Substitutions in a nanobody against Melvirus glutaredoxin

The starting design was a 124-residue nanobody (VHH) that sat against Melvirus glutaredoxin through its CDR2 and CDR3 loops. All structures and binding outcomes here were computed, and none came from an assay.

Target: MIIYTSITCKPCKELKEQLKGYDVQPEYVTLPNPEVDHAALGIRTVPTMIHGNYFRSGYDNIIGYIQENYEEV

Starting design: QVQLVESGGGLVQTGDSLRLSCAASGRIDDDYIMGWFRQAPGKERELVAAIGLRDGTTYYADFAKGRFTISRDNAKNMLYLRMSSLKPEDTAVYYCAAGGENYVPDDEDGYGYWGQGTQVTVSS

Numbering runs sequentially along each chain, not by an antibody scheme. CDR2 met target Ile7 and Pro32 in loops and Lys10 and Lys13 in a helix, with a salt bridge from binder Asp55 to Lys13. CDR3 covered target Pro11, Leu31, Pro32, His38 and Thr45, and binder Asn102 hydrogen-bonded backbone to backbone with target Val46. Every substitution below was in the binder, and each mutant was compared with the incumbent, the best design up to that point.

Mutant 1. Ile33, in CDR1, only grazed target Thr8. Ile33 to Met, predicted call: worse. Methionine made fuller contact with Thr8, and binder Pro105 reached target Ser6. These gains did not explain the decline, though a long, flexible side chain may have fitted poorly here.

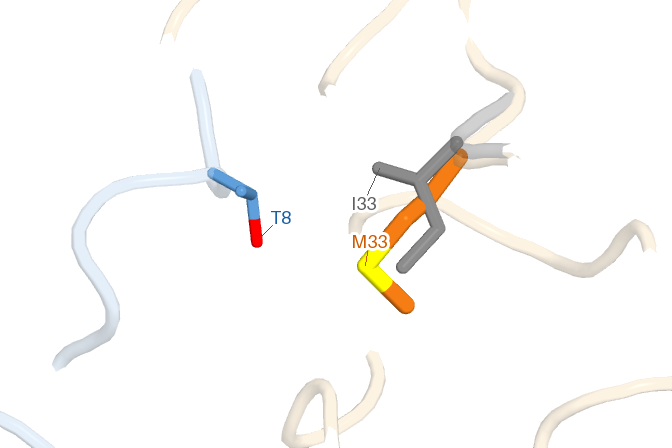
Ile33 to Met beside target Thr8, with the old side chain gray, the new one orange and target residues blue. These views use one predicted model apiece and draw its polar contacts as dashes; some don't hold up in repeat predictions, and the text doesn't count them.

Mutant 2. Thr57, in CDR2, lay against target Ile7 and hydrogen-bonded to Lys13. On a quick computational pass, Thr57 to Ser seemed to help binding. Serine kept both contacts and added a hydrogen bond to the Ile7 backbone, although binder Tyr59 left Ile7. Dropping the methyl group probably freed the hydroxyl to reach that backbone. This became the incumbent.

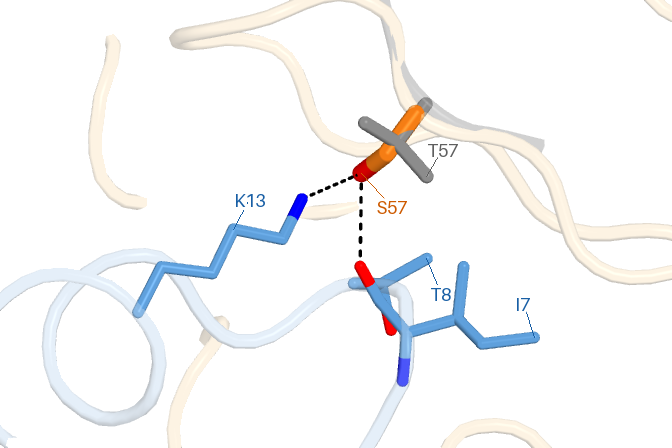
Thr57 to Ser with target Ile7, Thr8 and Lys13.

Mutant 3. Ser57 to Thr was combined with Glu101 to Tyr, Asn102 to Ser and Asp106 to Phe. The old residues touched target Ile7 and Lys13, Pro11, Val46 and Pro32, respectively. The model said the set greatly weakened the interface. No reliable pose emerged, so the damage could not be traced to any one substitution.

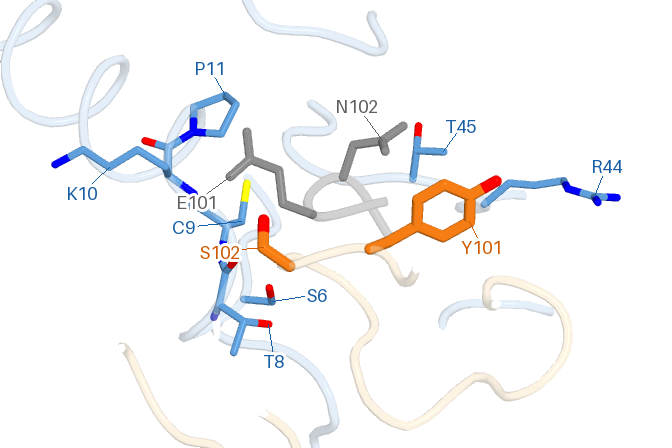
Glu101 to Tyr and Asn102 to Ser, overlaid on the earlier pose, near target Cys9, Lys10, Pro11 and Thr45.

Mutant 4. Two changes were made: Tyr59 to Val, next to target Pro32, and Glu101 to Tyr, next to target Pro11. The predicted outcome was a steep decline. Val59 still met Pro32, but Tyr101 only skimmed target Thr8 and Cys9, and binder Arg54 lost target Lys10. New polar contacts from CDR3 to target His38 and Arg44 evidently did not compensate.

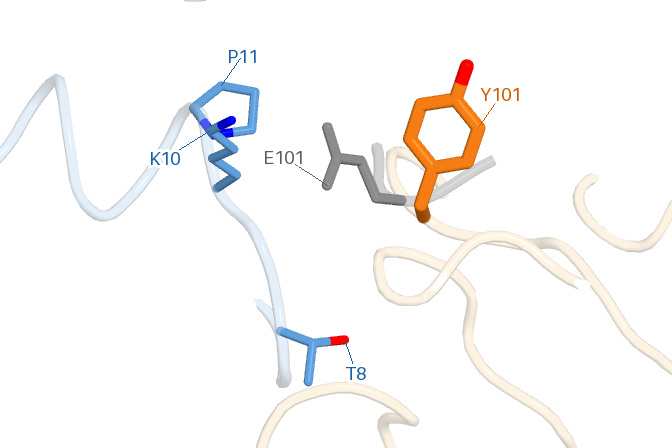
Glu101 to Tyr with target Thr8, Lys10 and Pro11.

Mutant 5. Gly52 in CDR2 brushed target Thr8, while Glu101 and Pro105 rested on target Pro11 and Pro32. Under Gly52 to Ala, Glu101 to Asp and Pro105 to Leu, modelled binding was severely impaired. Ala52 and Leu105 contacted Thr8, and Asp101 bonded to the target's Lys10 backbone. However, binder Ser57 lost target Ile7, and binder Arg54 came close to Lys10, where the like charges may have repelled.

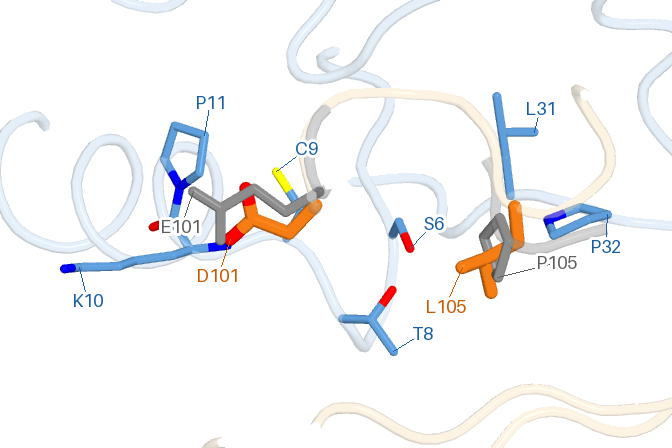
Glu101 to Asp and Pro105 to Leu with target Thr8, Lys10, Pro11 and Pro32.

Mutant 6. Arg54 and Asp55 engaged target Lys10 and Lys13, Val104 touched target Leu31, Pro32 and His38, and Asp106 touched Pro32. Arg54 to Tyr, Asp55 to Gln, Val104 to Tyr and Asp106 to Leu, predicted call: far worse. The complex could not be placed with confidence. Removing the salt-bridging Asp55 charge and enlarging the side chain at 104 were both plausible causes.

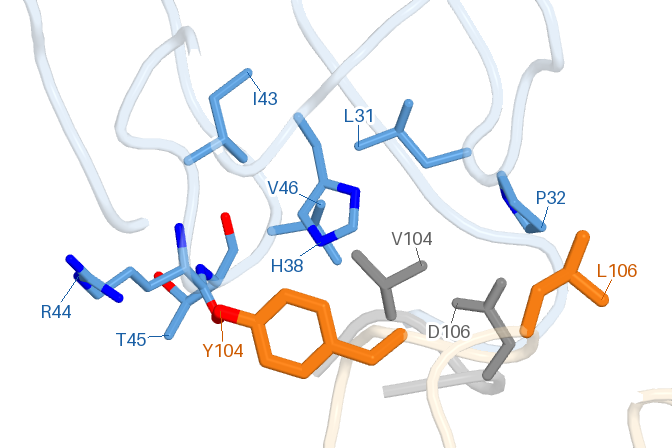
Val104 to Tyr and Asp106 to Leu with target Leu31, Pro32, His38 and Arg44.

Mutant 7. Gly52 to Leu, Ser57 to Thr and Pro105 to Val replaced residues facing target Thr8, Ile7 and Lys13, and Pro32, respectively. At a first look, the model suggested they hurt binding badly. Leu52 and Val105 both pressed on Thr8, perhaps crowding it, and Val105 traded Pro32 for a hydrogen bond to target Ser6. Thr57 lacked the bond to the Ile7 backbone, and binder Arg54 again approached target Lys10.

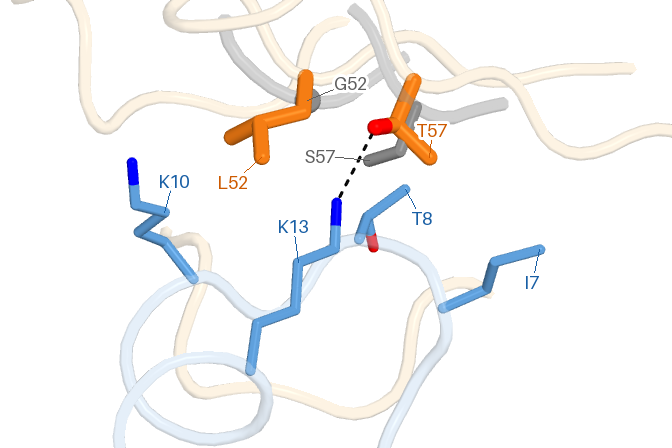
Ser57 to Thr and Gly52 to Leu with target Ile7, Thr8, Lys10 and Lys13.

Mutant 8. Ile33 grazed target Thr8, Arg54 lay along Lys10, and Glu101 lay on Pro11. The model said Ile33 to Val, Arg54 to Ser and Glu101 to Asp strengthened the interface. Val33 settled against Thr8, Ser54 kept Lys10, and Asp101 lightly touched the target from Thr8 to Pro11 and at Val46. Removing a positive charge beside a lysine may have helped, but no substitution was isolated. All three were carried forward.

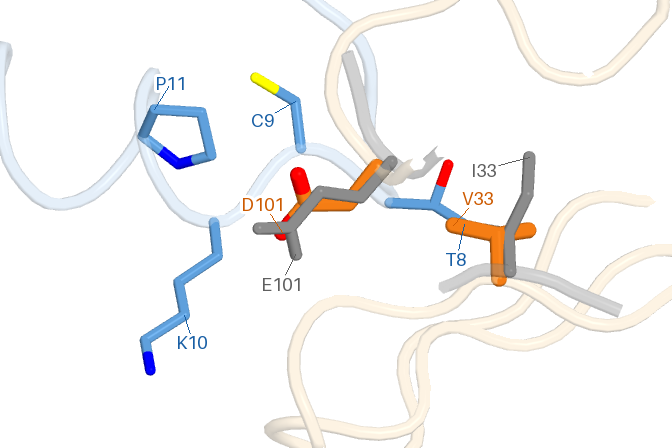
Glu101 to Asp and Ile33 to Val with target Thr8, Cys9, Lys10 and Pro11.

Mutant 9. Gly99 to Ile and Glu108 to Pro changed CDR3 positions with no lasting target contact. The computed outcome was a decline. Neither new residue reached the target, yet binder Val33 slid from target Thr8 to Ile7, Ser54 left target Lys10, and Ser57 lost its bond to target Lys13. An altered loop shape may have shifted the whole binder.

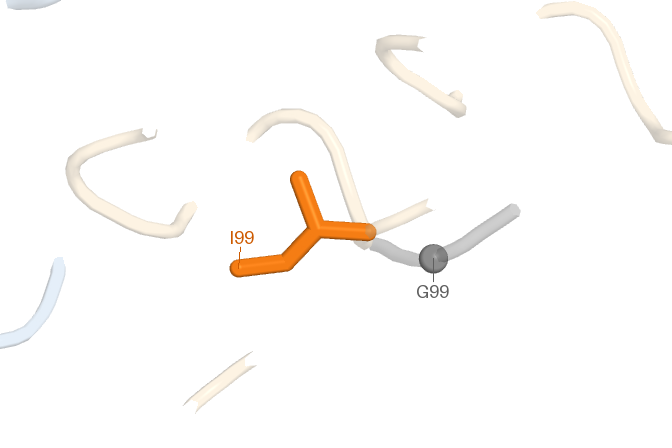
Gly99 to Ile, with no target residue close enough to draw.

Mutant 10. Ser54 touched target Lys10, Asp101 skimmed the stretch around target Cys9, and Pro105 touched target Pro32. Under Ser54 to Arg, Asp101 to Glu and Pro105 to Val, predicted binding was heavily impaired. Arg54 and Glu101 resumed their starting contacts, and binder Ser57 lost target Lys13. As in mutant 7, Val105 abandoned Pro32 for target Ser6 and Thr8, possibly a poor exchange.

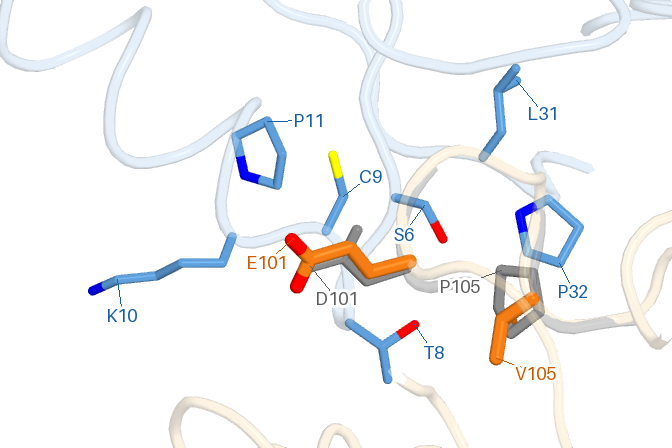
Asp101 to Glu and Pro105 to Val with target Ser6, Thr8, Pro11 and Pro32.

Mutant 11. Gly52 brushed target Thr8 and Pro105 met Pro32, while Gly99 and Gly112 had no steady contact. Gly52 to Ala, Gly99 to Ile, Pro105 to Leu and Gly112 to Asp, predicted call: better. Ala52 filled in against Thr8, Leu105 held Pro32, and binder Asp106 gained a hydrogen bond to target His38, although contacts with target Lys10 and Leu31 were lost. Ile99 and Asp112 stayed off the target. Ala52, Leu105 and Ile99 had each appeared in losing mutants, so context apparently mattered. All four were kept.

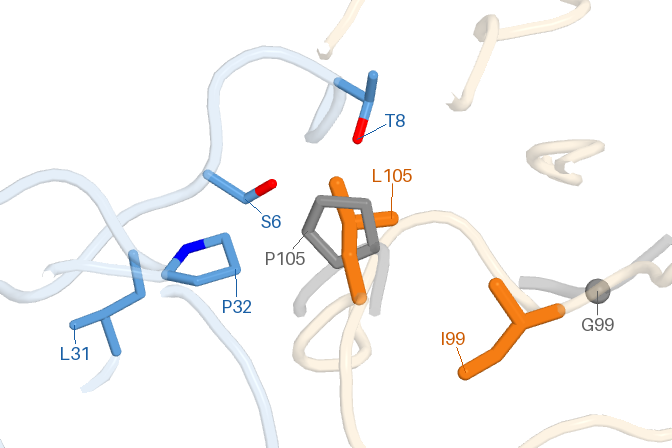
Pro105 to Leu and Gly99 to Ile with target Ser6, Thr8, Leu31 and Pro32.

Mutant 12. Tyr59 and Leu105 both rested on target Pro32, and Asp101 hovered near target Cys9. On a quick pass, Tyr59 to Thr, Asp101 to Pro and Leu105 to Phe seemed very damaging to predicted binding. No dependable pose was found. Losing the aromatic ring at 59 or constraining the backbone at 101 could have contributed.

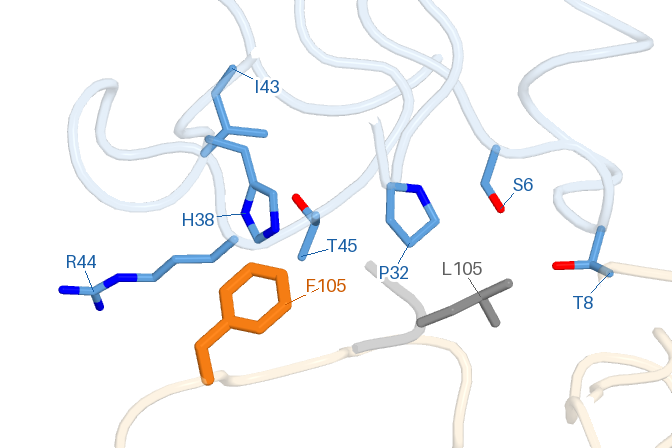
Leu105 to Phe, overlaid on the earlier pose, with target Ser6, Thr8, Pro32 and His38.

Mutant 13. Ser57 bonded to target Ile7 and Lys13, Leu105 touched Pro32, and Asp106 touched Pro32 and bonded to His38. The model said Ser57 to Arg, Leu105 to Phe and Asp106 to Tyr weakened the interface. The aromatics broadened contact around Pro32, and Tyr106 retained a His38 hydrogen bond. Arg57, however, put a positive charge beside Lys13, a likely penalty.

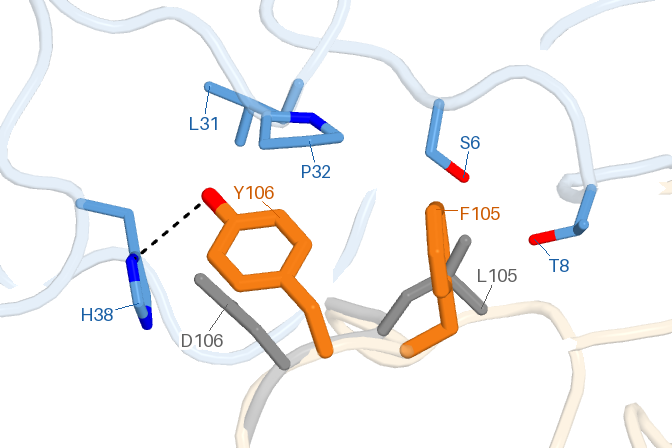
Leu105 to Phe and Asp106 to Tyr with target Ser6, Leu31, Pro32 and His38.

Mutant 14. One change was made, Asp106 to Leu, at the residue touching target Pro32 and hydrogen-bonding to His38. The predicted outcome was a sharp decline, with no trustworthy pose. Leucine resembles aspartate in shape but has no polar side-chain atoms, so polarity probably mattered here. Consistently, Tyr106 had retained a pose, whereas the mutants carrying Phe106 or Leu106 had not.

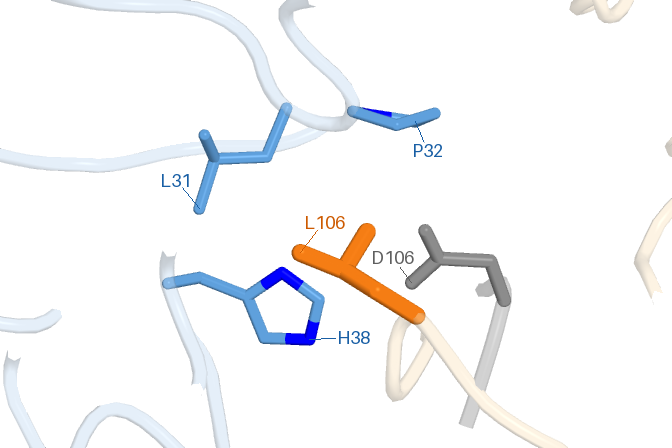
Asp106 to Leu with target Leu31, Pro32 and His38.

Mutant 15. Ser57 hydrogen-bonded to target Lys13 and the Ile7 backbone, while Glu108 made no stable contact. Under Ser57 to Asp and Glu108 to Pro, computed binding was improved. Asp57 gave up Ile7 but joined binder Asp55 in salt-bridging Lys13. That charge pairing was the likelier cause, although Pro108, still off the target, might have helped by stiffening CDR3. This became the incumbent.

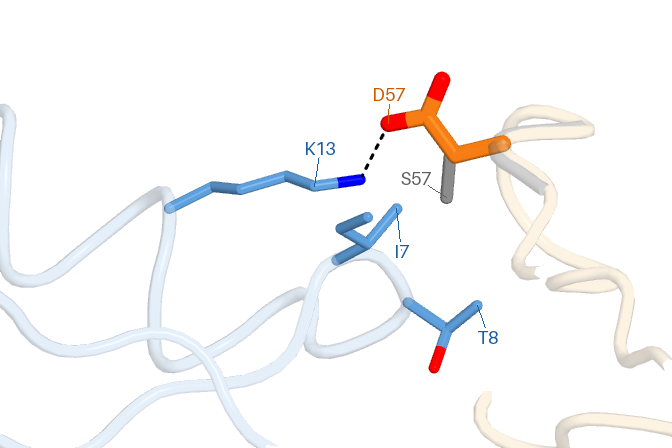
Ser57 to Asp with target Ile7, Thr8 and Lys13.

Mutant 16. Asp57 paired with target Lys13. Val104 by now nestled against target His38, Ile43 and Arg44, bonding backbone to backbone with Arg44. Asp57 to Tyr and Val104 to Pro, predicted call: much worse. Tyr57 lay on target Ile7 without the salt bridge, and Pro104 kept only His38. Proline lacks a backbone NH, which may explain the lost Arg44 bond.

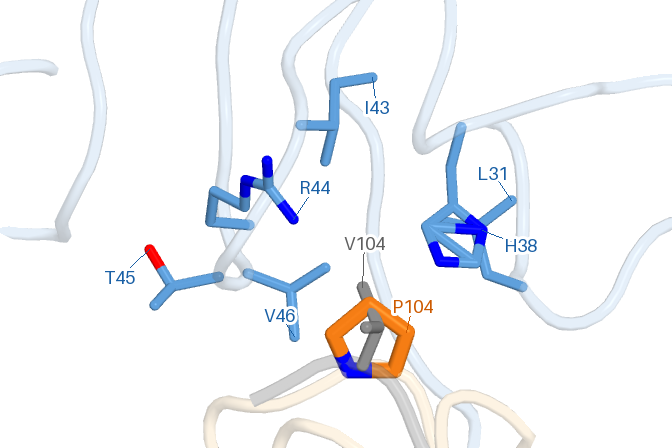
Val104 to Pro with target His38, Ile43 and Arg44.

Mutant 17. Ala52 to Gly, Asp101 to Pro, Tyr103 to Thr and Leu105 to Lys replaced residues at target Thr8, the Cys9 stretch, Thr45 and Pro32, respectively. A quick pass through the model suggested they hurt binding greatly. Gly52 and Pro101 made only glancing contact, Thr103 and Lys105 turned to target Ser6, and binder Val104 lost target Arg44. CDR3 appeared to have slipped from its seat.

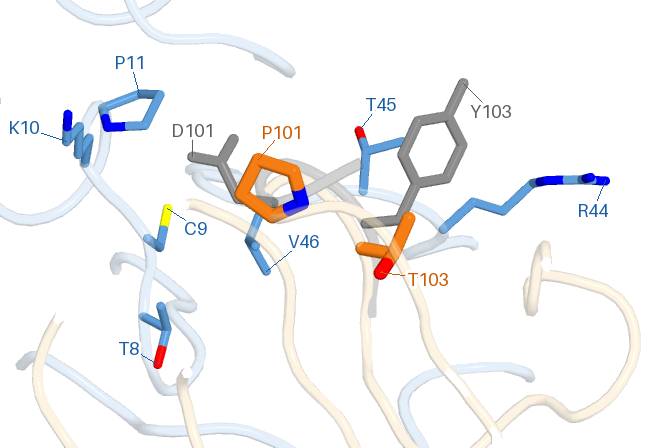
Asp101 to Pro and Tyr103 to Thr with target Cys9, Arg44, Thr45 and Val46.

The best design was mutant 15, with a confidently modelled interface and far better predicted binding than the start. It carried Val33, Ala52, Ser54, Asp57, Ile99, Asp101, Leu105, Pro108 and Asp112.

Final design: QVQLVESGGGLVQTGDSLRLSCAASGRIDDDYVMGWFRQAPGKERELVAAIALSDGDTYYADFAKGRFTISRDNAKNMLYLRMSSLKPEDTAVYYCAAIGDNYVLDDPDGYDYWGQGTQVTVSS

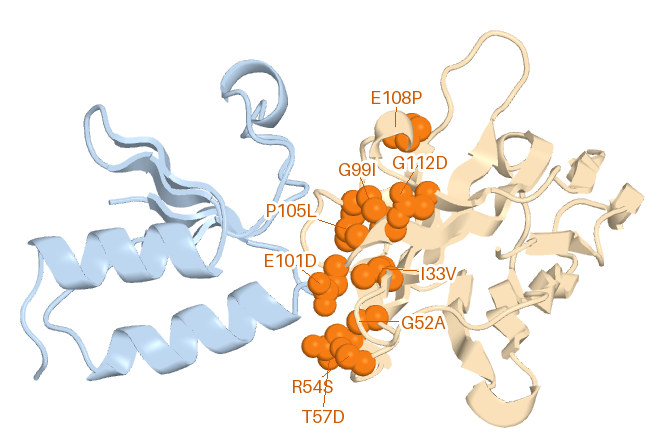
The final complex, with the target pale blue, the binder pale orange and side chains differing from the start as orange spheres.

Against this target, the predictions favored acidic binder residues at 55 and 57 facing Lys13, and small nonpolar ones, Val33 and Ala52, against Thr8. They favored covering target Pro32 with binder Tyr59 and Leu105, and a polar residue at 106, best as aspartate, bonding to target His38. Binder Asn102 to Val104 carried the rest, with backbone bonds to target Val46 and Arg44 and Tyr103 lying on target Thr45.

The predictions disfavored Leu106 and Met33, each tested alone, and preferred serine to threonine at 57. With less certainty, because the substitutions came in groups, they disfavored arginine near the target's lysines, proline at 101 or 104, and trading target Pro32 for Ser6. Additional contacts alone did not ensure better predicted binding.